Student: The target is the co-chaperonin GroES from the Microgenomates group: MKKQLNIKPLSGFALIEPEEAEEVTASGIVLPDTAKERPAQGTVLAVGAPIKHPEHEVKAEFKVGDRVLYKKWGGDEIKIGGKEYKLVKFEDVMAVIE

The starting nanobody is: QVQLVESGGGLVQPRGSLRLSCAASGFDFSKTVMSWYRQAPGKEREMVSTIATEAGITNYSDSVKGRFTISRDNAKNTVYLHMNSLKPEDTAVYYCNAGRRPGLPWGQGTQVTVSS

Predicted starting complex, target first:
Amino acid sequence: MKKQLNIKPLSGFALIEPEEAEEVTASGIVLPDTAKERPAQGTVLAVGAPIKHPEHEVKAEFKVGDRVLYKKWGGDEIKIGGKEYKLVKFEDVMAVIE
Amino acid sequence: QVQLVESGGGLVQPRGSLRLSCAASGFDFSKTVMSWYRQAPGKEREMVSTIATEAGITNYSDSVKGRFTISRDNAKNTVYLHMNSLKPEDTAVYYCNAGRRPGLPWGQGTQVTVSS
Repeated sequence: MKKQLNIKPLSGFALIEPEEAEEVTASGIVLPDTAKERPAQGTVLAVGAPIKHPEHEVKAEFKVGDRVLYKKWGGDEIKIGGKEYKLVKFEDVMAVIE
Repeated sequence: QVQLVESGGGLVQPRGSLRLSCAASGFDFSKTVMSWYRQAPGKEREMVSTIATEAGITNYSDSVKGRFTISRDNAKNTVYLHMNSLKPEDTAVYYCNAGRRPGLPWGQGTQVTVSS
């Protein structure tokens, strides 16, 4: 039986499965885009509850299943079975890829 | 070219069980997060369950947690939804979705009807 984990993000966080990055070149030279801080891409696995403030609430502008761009260095990593997943704040998800 | 074909629905009595299947083609299924949604008449489509590519991470809506189980068979390009302890509230058209495909149209879905 395959083991399955149910990770439920708390308010203001989304769980994202990152797209696998391409390997560096055969020479080992890191391409300019990979050497710079640039957005990562991934698929939304779960969305936490809105962040409630006294005057308003901040909710995700994306939903489960969306392919998104998010800040690569702004979230926390979760490694399961050798694969990386990210817990990312709503504010660090920058775009939905349509 | 991308196709998602849902099947396995039907008429079932309360507390019954069904297994839905979604056959996928036209994309790299093994690298795609898959999910199930459902839509009852007059209601918005809602997320039911999501499964990651290979790590076995799953998510469920509160309304189905503990009763439904999502699974996938990457060799068969198929995602499943095992539904147990069915309730009349589960009556809906069920759709699978491939999250990494921009502009992917919804398939026809498969009707699940739980008699009252």

All structures and effects on binding here are computed rather than measured.

The first trial is I57V, numbering sequentially along each chain. In the binder's CDR2, I57 rests against target I80 and Y85. Hypothetically, would valine leave this nanobody worse at binding the target, or better?

Tutor: Neither, by prediction, so I57 stays. Valine reaches the same residues, which suggests the extra methyl group matters little here.

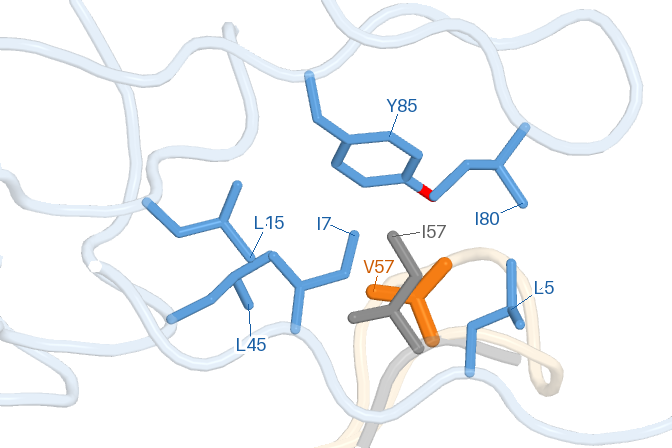
I57V near target I80 and Y85, with the old side chain gray, the new one orange and target residues blue. Each close-up shows one of several predicted models, with close polar atoms joined by dashes; a bond that most other predictions lack is treated as absent in the text.

Student: G99, in CDR3, only grazes target T43, G65, D66 and R67. Is the G99Q variant predicted to hold on more tightly?

Tutor: Seemingly not; its grip loosens. No reliable pose emerges, though glutamine may simply lack room.

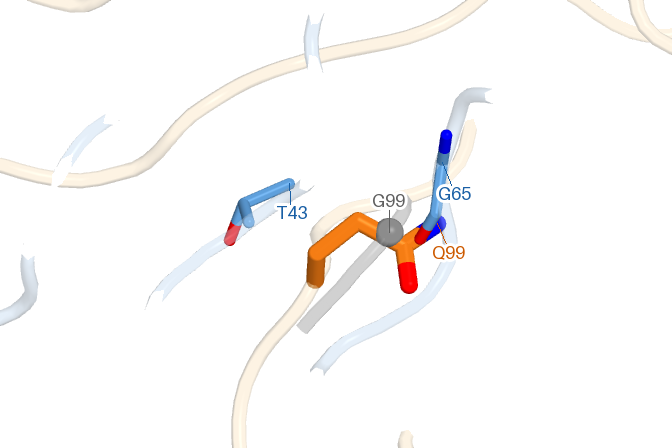
G99Q beside target T43 and G65.

Student: V33, in CDR1, lies against target E17, T43 and L45. Tell me whether V33Y affects binding.

Tutor: It seems to: predicted binding weakens. The variant cannot be placed with confidence; perhaps the ring is too bulky for valine's spot.

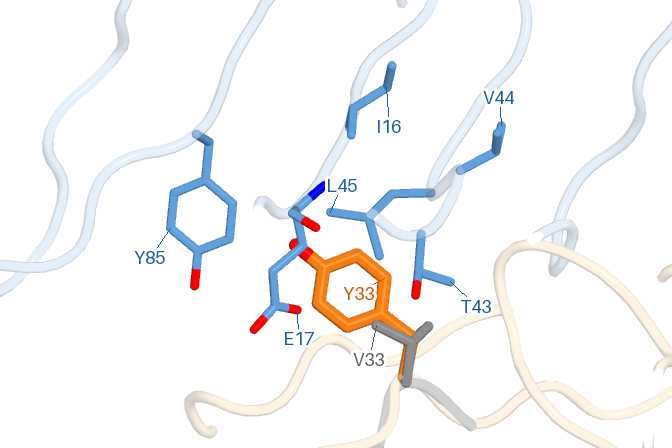
V33Y laid onto the earlier design's pose, near target E17, T43 and L45.

Student: R100, in CDR3, touches target E19 but sits near the similarly charged target R67. Would R100D be expected to give a weaker binder or a stronger one?

Tutor: A weaker one, by prediction, with no dependable pose. Aspartate might just trade repulsion from target R67 for repulsion from target E19.

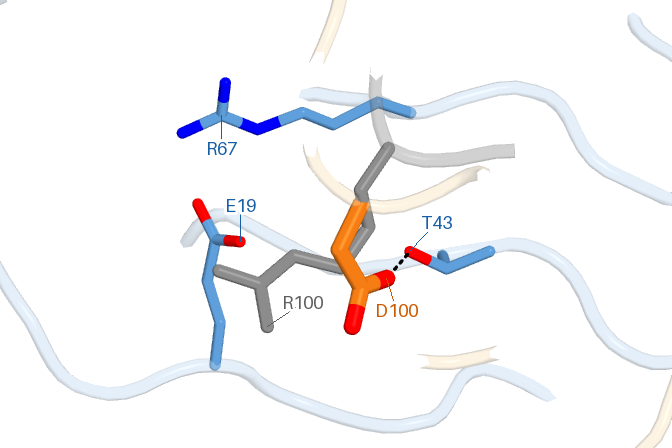
R100D among target E19, T43 and R67.

Student: T53, in CDR2, leans on target E17 and hydrogen-bonds to it through backbone and side chain. Does the T53S variant hold on more tightly?

Tutor: Seemingly yes, in the model, and it becomes the best design so far. Serine keeps those hydrogen bonds and adds one to target K83, while binder R100 gains a backbone bond with target G65. Losing the methyl may let the hydroxyl settle more favorably.

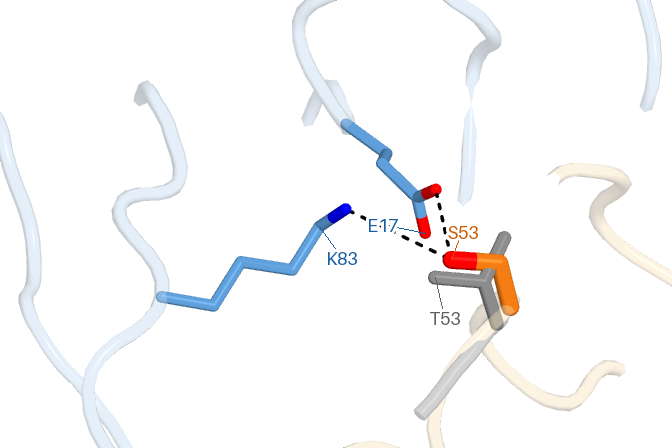
T53S with target E17 and K83.

Student: Back at binder V33, against target E17, T43 and L45, does V33S affect binding?

Tutor: It seems to: computed binding weakens, and the pose is uncertain. Since serine and tyrosine both fare worse, this patch probably prefers a compact, nonpolar side chain.

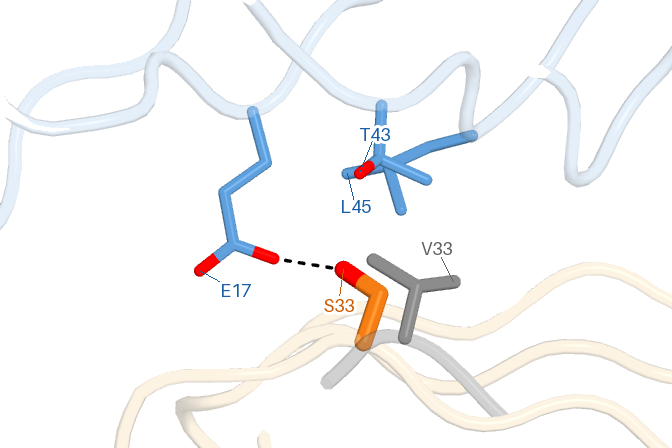
V33S facing target E17, T43 and L45.

Student: E54, in CDR2, lies against target K83. Hypothetically, would E54D bind worse or better?

Tutor: Better, as modelled, and it is carried forward. Aspartate still touches target K83 and now hydrogen-bonds to target Y85, likely because the shorter chain positions its carboxylate well. Binder I57 also reaches target L15, although binder R100 loses its backbone bond with target G65.

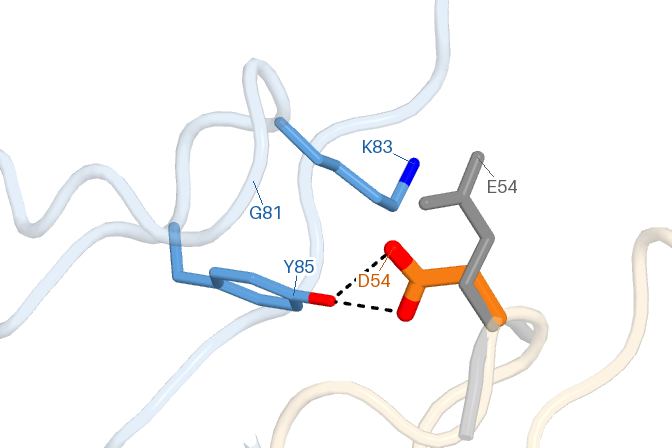
E54D next to target K83 and Y85.

Student: Binder R100 now touches target T43 and forms a salt bridge with target E19, still close to target R67. Does the R100G variant grip more tightly?

Tutor: Seemingly yes, by a large predicted margin, so it is kept. The salt bridge goes, but glycine's backbone bonds with that of target G65, and binder P102 meets target E98. Given the aspartate result, the benefit may come from having neither charge nor bulk between target E19 and R67.

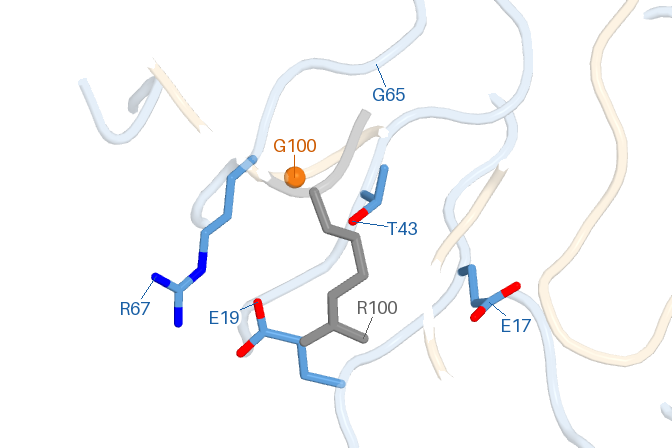
R100G with target E19, T43, G65 and R67.

Student: G56, in CDR2, pairs backbone to backbone with target L5. Tell me whether G56I changes binding.

Tutor: It appears to: modelled binding weakens. Isoleucine keeps that bond and touches target I80, and binder I70 gains a backbone bond to target Q4. However, binder T58, N59 and Y60 lose contacts with target I7, A46 and N6, respectively. The branched side chain may nudge that stretch out of line.

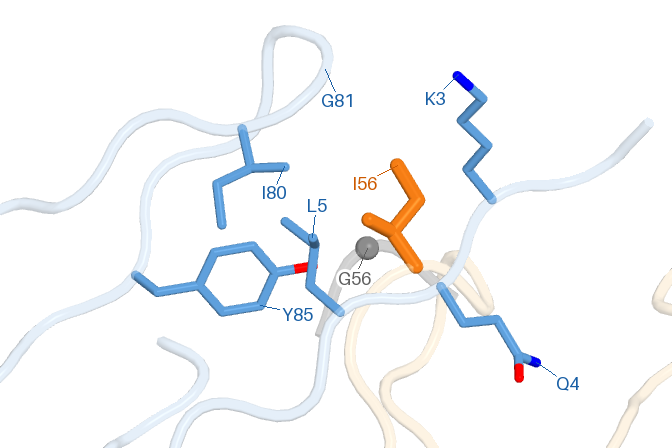
G56I near target Q4, L5 and I80.

Student: A52, in CDR2, nestles against target L45 and Y85. Would A52S help or hurt predicted binding?

Tutor: Neither, so alanine stays. Serine keeps both contacts and adds a hydrogen bond to target Y85, which may only repay the cost of taking a hydroxyl out of water.

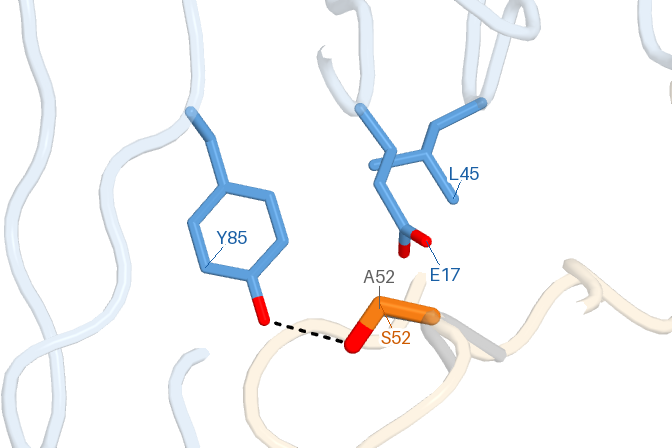
A52S beside target L45 and Y85.

Student: Binder D54 touches target K83 and hydrogen-bonds to target K2 and Y85, while binder I57 sits among target I7, L15, I80 and Y85. Does D54T+I57K hold on more tightly?

Tutor: Seemingly not; its predicted grip loosens greatly, leaving no trustworthy pose. Burying lysine's charge in a hydrophobic pocket is a plausible cause, but the two mutations are not tested separately.

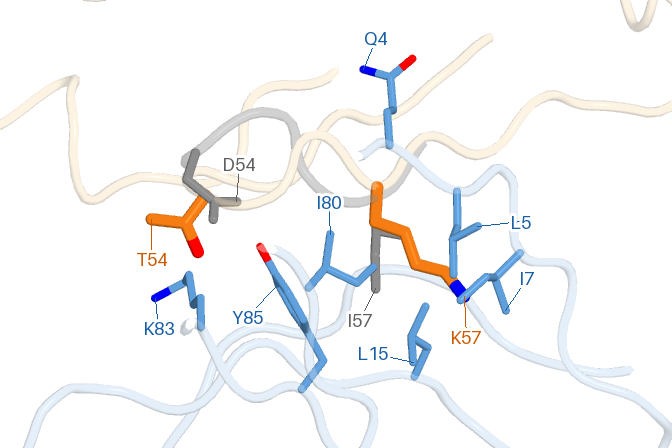
D54T+I57K laid onto the earlier design's pose, near target I7, L15, I80, K83 and Y85.

Student: T50, in CDR2, contacts target L45 and V64, and binder G100 has its backbone bond with target G65. Does T50A+G100A affect binding?

Tutor: It seems to: predicted binding improves, and both mutations join the best design so far. Binder A50 keeps target L45 but gives up V64. Binder A100 retains the backbone bond and adds contact with target T43 and R67. Its methyl may fill space without bringing charge, though neither mutation can be credited alone.

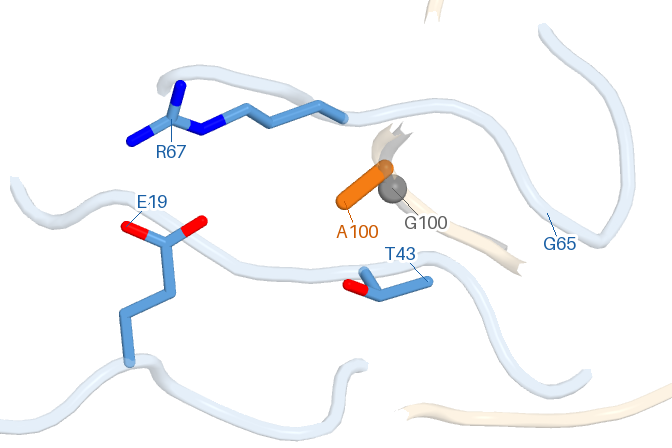
G100A with target T43, G65 and R67.

Student: S35, in CDR1, just brushes target V64. Hypothetically, would the nanobody be worse at binding the target with S35D, or better?

Tutor: Far worse, by prediction. Aspartate scarcely reaches target V64 and G65, and binder N59 switches its hydrogen bond from the backbone of target I7 to that of L45. An unpartnered charge enclosed at the interface could be the cost.

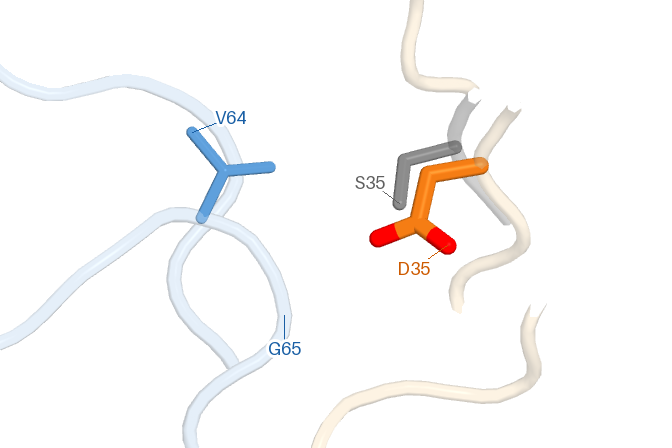
S35D near target V64 and G65.

Student: In CDR2, A55's backbone bonds to target Q4, while N59 bonds to the backbone of target I7 and touches target A46. Does A55V+N59E grip more tightly?

Tutor: Seemingly not; its computed grip is much looser. Those contacts survive, V55 reaches target K2, and E59 bonds to target N6. But binder T58 trades its backbone pairing with target I7 for a bond to N6, and binder Y60 leaves target N6. Disturbed strand pairing may be responsible, through either mutation or both.

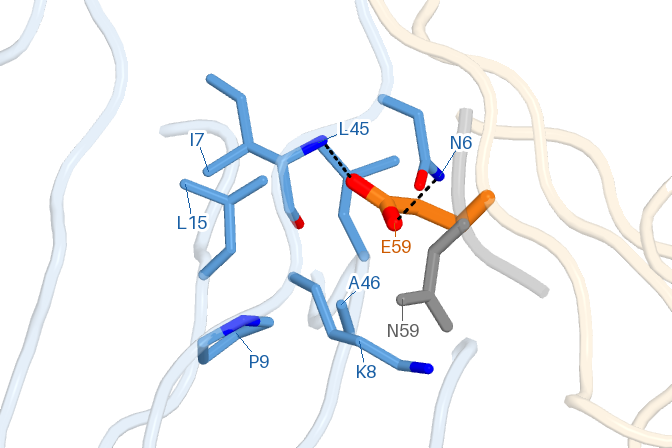
N59E among target N6, I7 and A46.

Student: P102, in CDR3, rests on target I97 and E98. Tell me whether P102R affects binding.

Tutor: It seems to: expected binding weakens. Despite the opposite charge, arginine only skims target E98. Binder A100 loses its bond with target G65, binder Y60 leaves target N6, and binder N59 shifts from target I7 to L45. Proline's rigid ring may have been holding the loop in place.

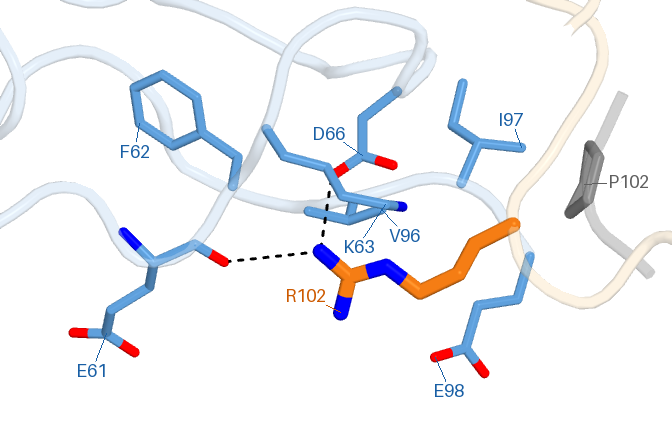
P102R near target I97 and E98.

Student: With binder A52 still against target L45 and Y85, would A52S be better or worse in the best design so far?

Tutor: Again neither, in the model, and it is not kept. The hydrogen bond to target Y85 reappears, apparently with no net benefit.

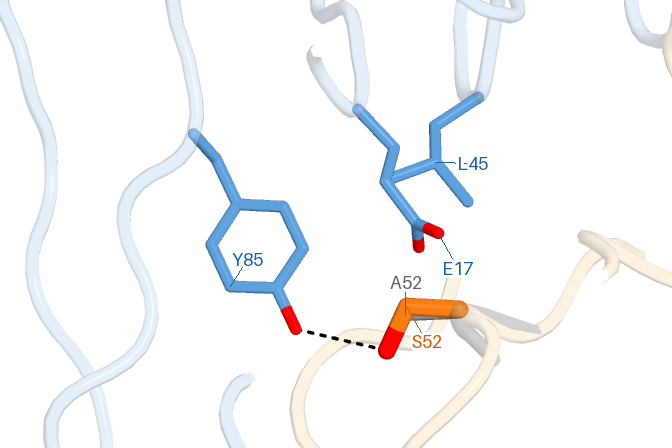
A52S with target E17, L45 and Y85.

Student: In CDR2, I51 hardly contacts target Q4 and L45, and S53 hydrogen-bonds to target E17. Does I51P+S53V hold on more tightly?

Tutor: Seemingly not; the modelled grip loosens sharply, and no pose is convincing. Proline could distort the binder's strand, and valine has no hydroxyl for target E17, but their effects cannot be separated.

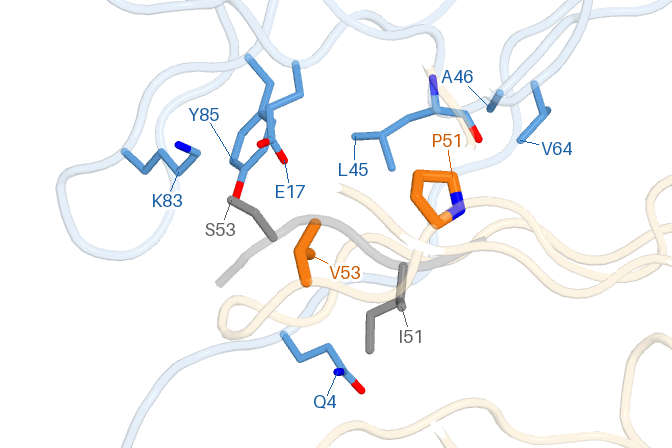
I51P+S53V laid onto the earlier design's pose, near target Q4, E17 and L45.

Student: Does P102I affect binding, given that this binder proline lies on target I97 and E98?

Tutor: It appears to: predicted binding weakens. Isoleucine finds no lasting contact with the target. Together with the arginine result, this suggests that proline's shape matters, and hydrophobicity alone cannot replace it.

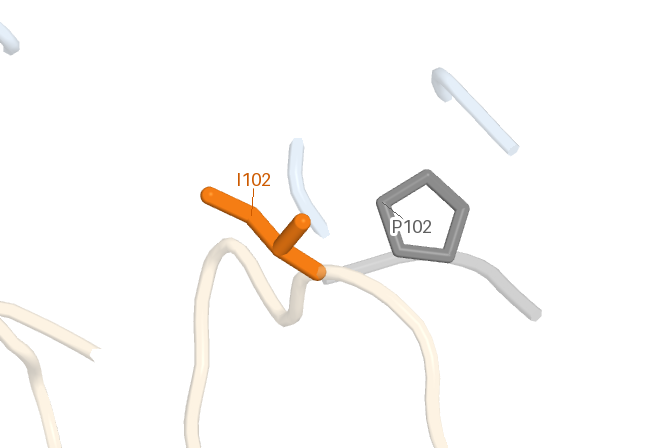
P102I, with the old binder laid onto the new pose and no target residue close enough to draw.

Student: Binder G56 has its backbone bond with target L5. Would G56D be expected to weaken this binder or strengthen it?

Tutor: Neither, in the prediction, so glycine stays. Aspartate keeps the bond, forms a salt bridge with target K2 and touches target I80 and Y85. Meanwhile binder D54 exchanges its packing against target K83 and its bond to Y85 for a salt bridge with K83. The gains and losses may cancel.

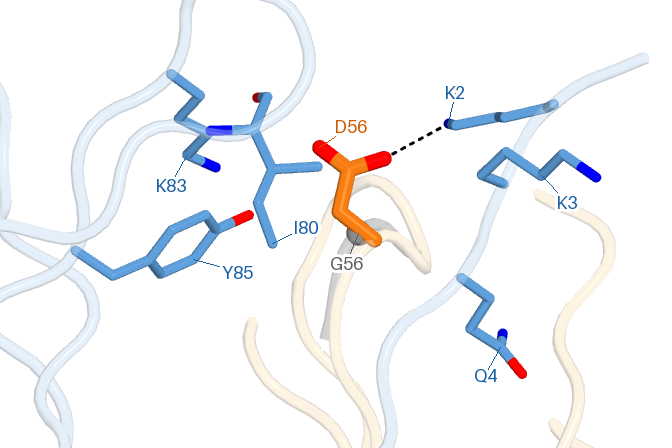
G56D among target K2, I80, K83 and Y85.

Student: Which design comes out best overall?

Tutor: The one carrying T50A+T53S+E54D+R100A, which has a confident modelled interface and is predicted to bind far better than the start: QVQLVESGGGLVQPRGSLRLSCAASGFDFSKTVMSWYRQAPGKEREMVSAIASDAGITNYSDSVKGRFTISRDNAKNTVYLHMNSLKPEDTAVYYCNAGARPGLPWGQGTQVTVSS

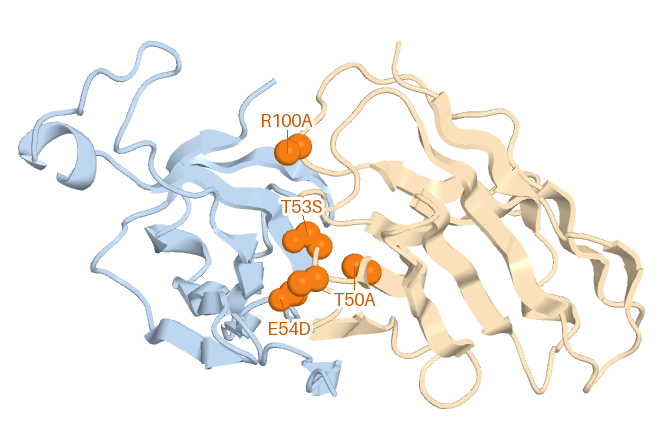
The final complex, with the target pale blue, the binder pale orange and side chains that differ from the start as orange spheres.

Student: What does this target want from a binder?

Tutor: The predictions favor a CDR2 whose backbone, at G56 and T58, pairs with target L5 and I7, supported by binder N59 and Y60. They favor a hydrophobic residue at binder 57 for the pocket of target I7, L15, L45, I80 and Y85, valine at 33, and small residues at 50 and 52 against target L45. Short polar side chains suit the edge: serine at 53 for target E17, and aspartate at 54 for target K83 and Y85.

In CDR3, they favor a small, uncharged residue at 100, bonded to the backbone of target G65, and proline at 102. Framework Y37 and M47 meet target V64, and framework D62 pairs with target K8, though no trial tests them.

The predictions argue against charge at binder 35 or 100, glutamine at 99, and probably lysine at 57. Extra contacts seem not to pay when they come at the expense of the backbone pairing.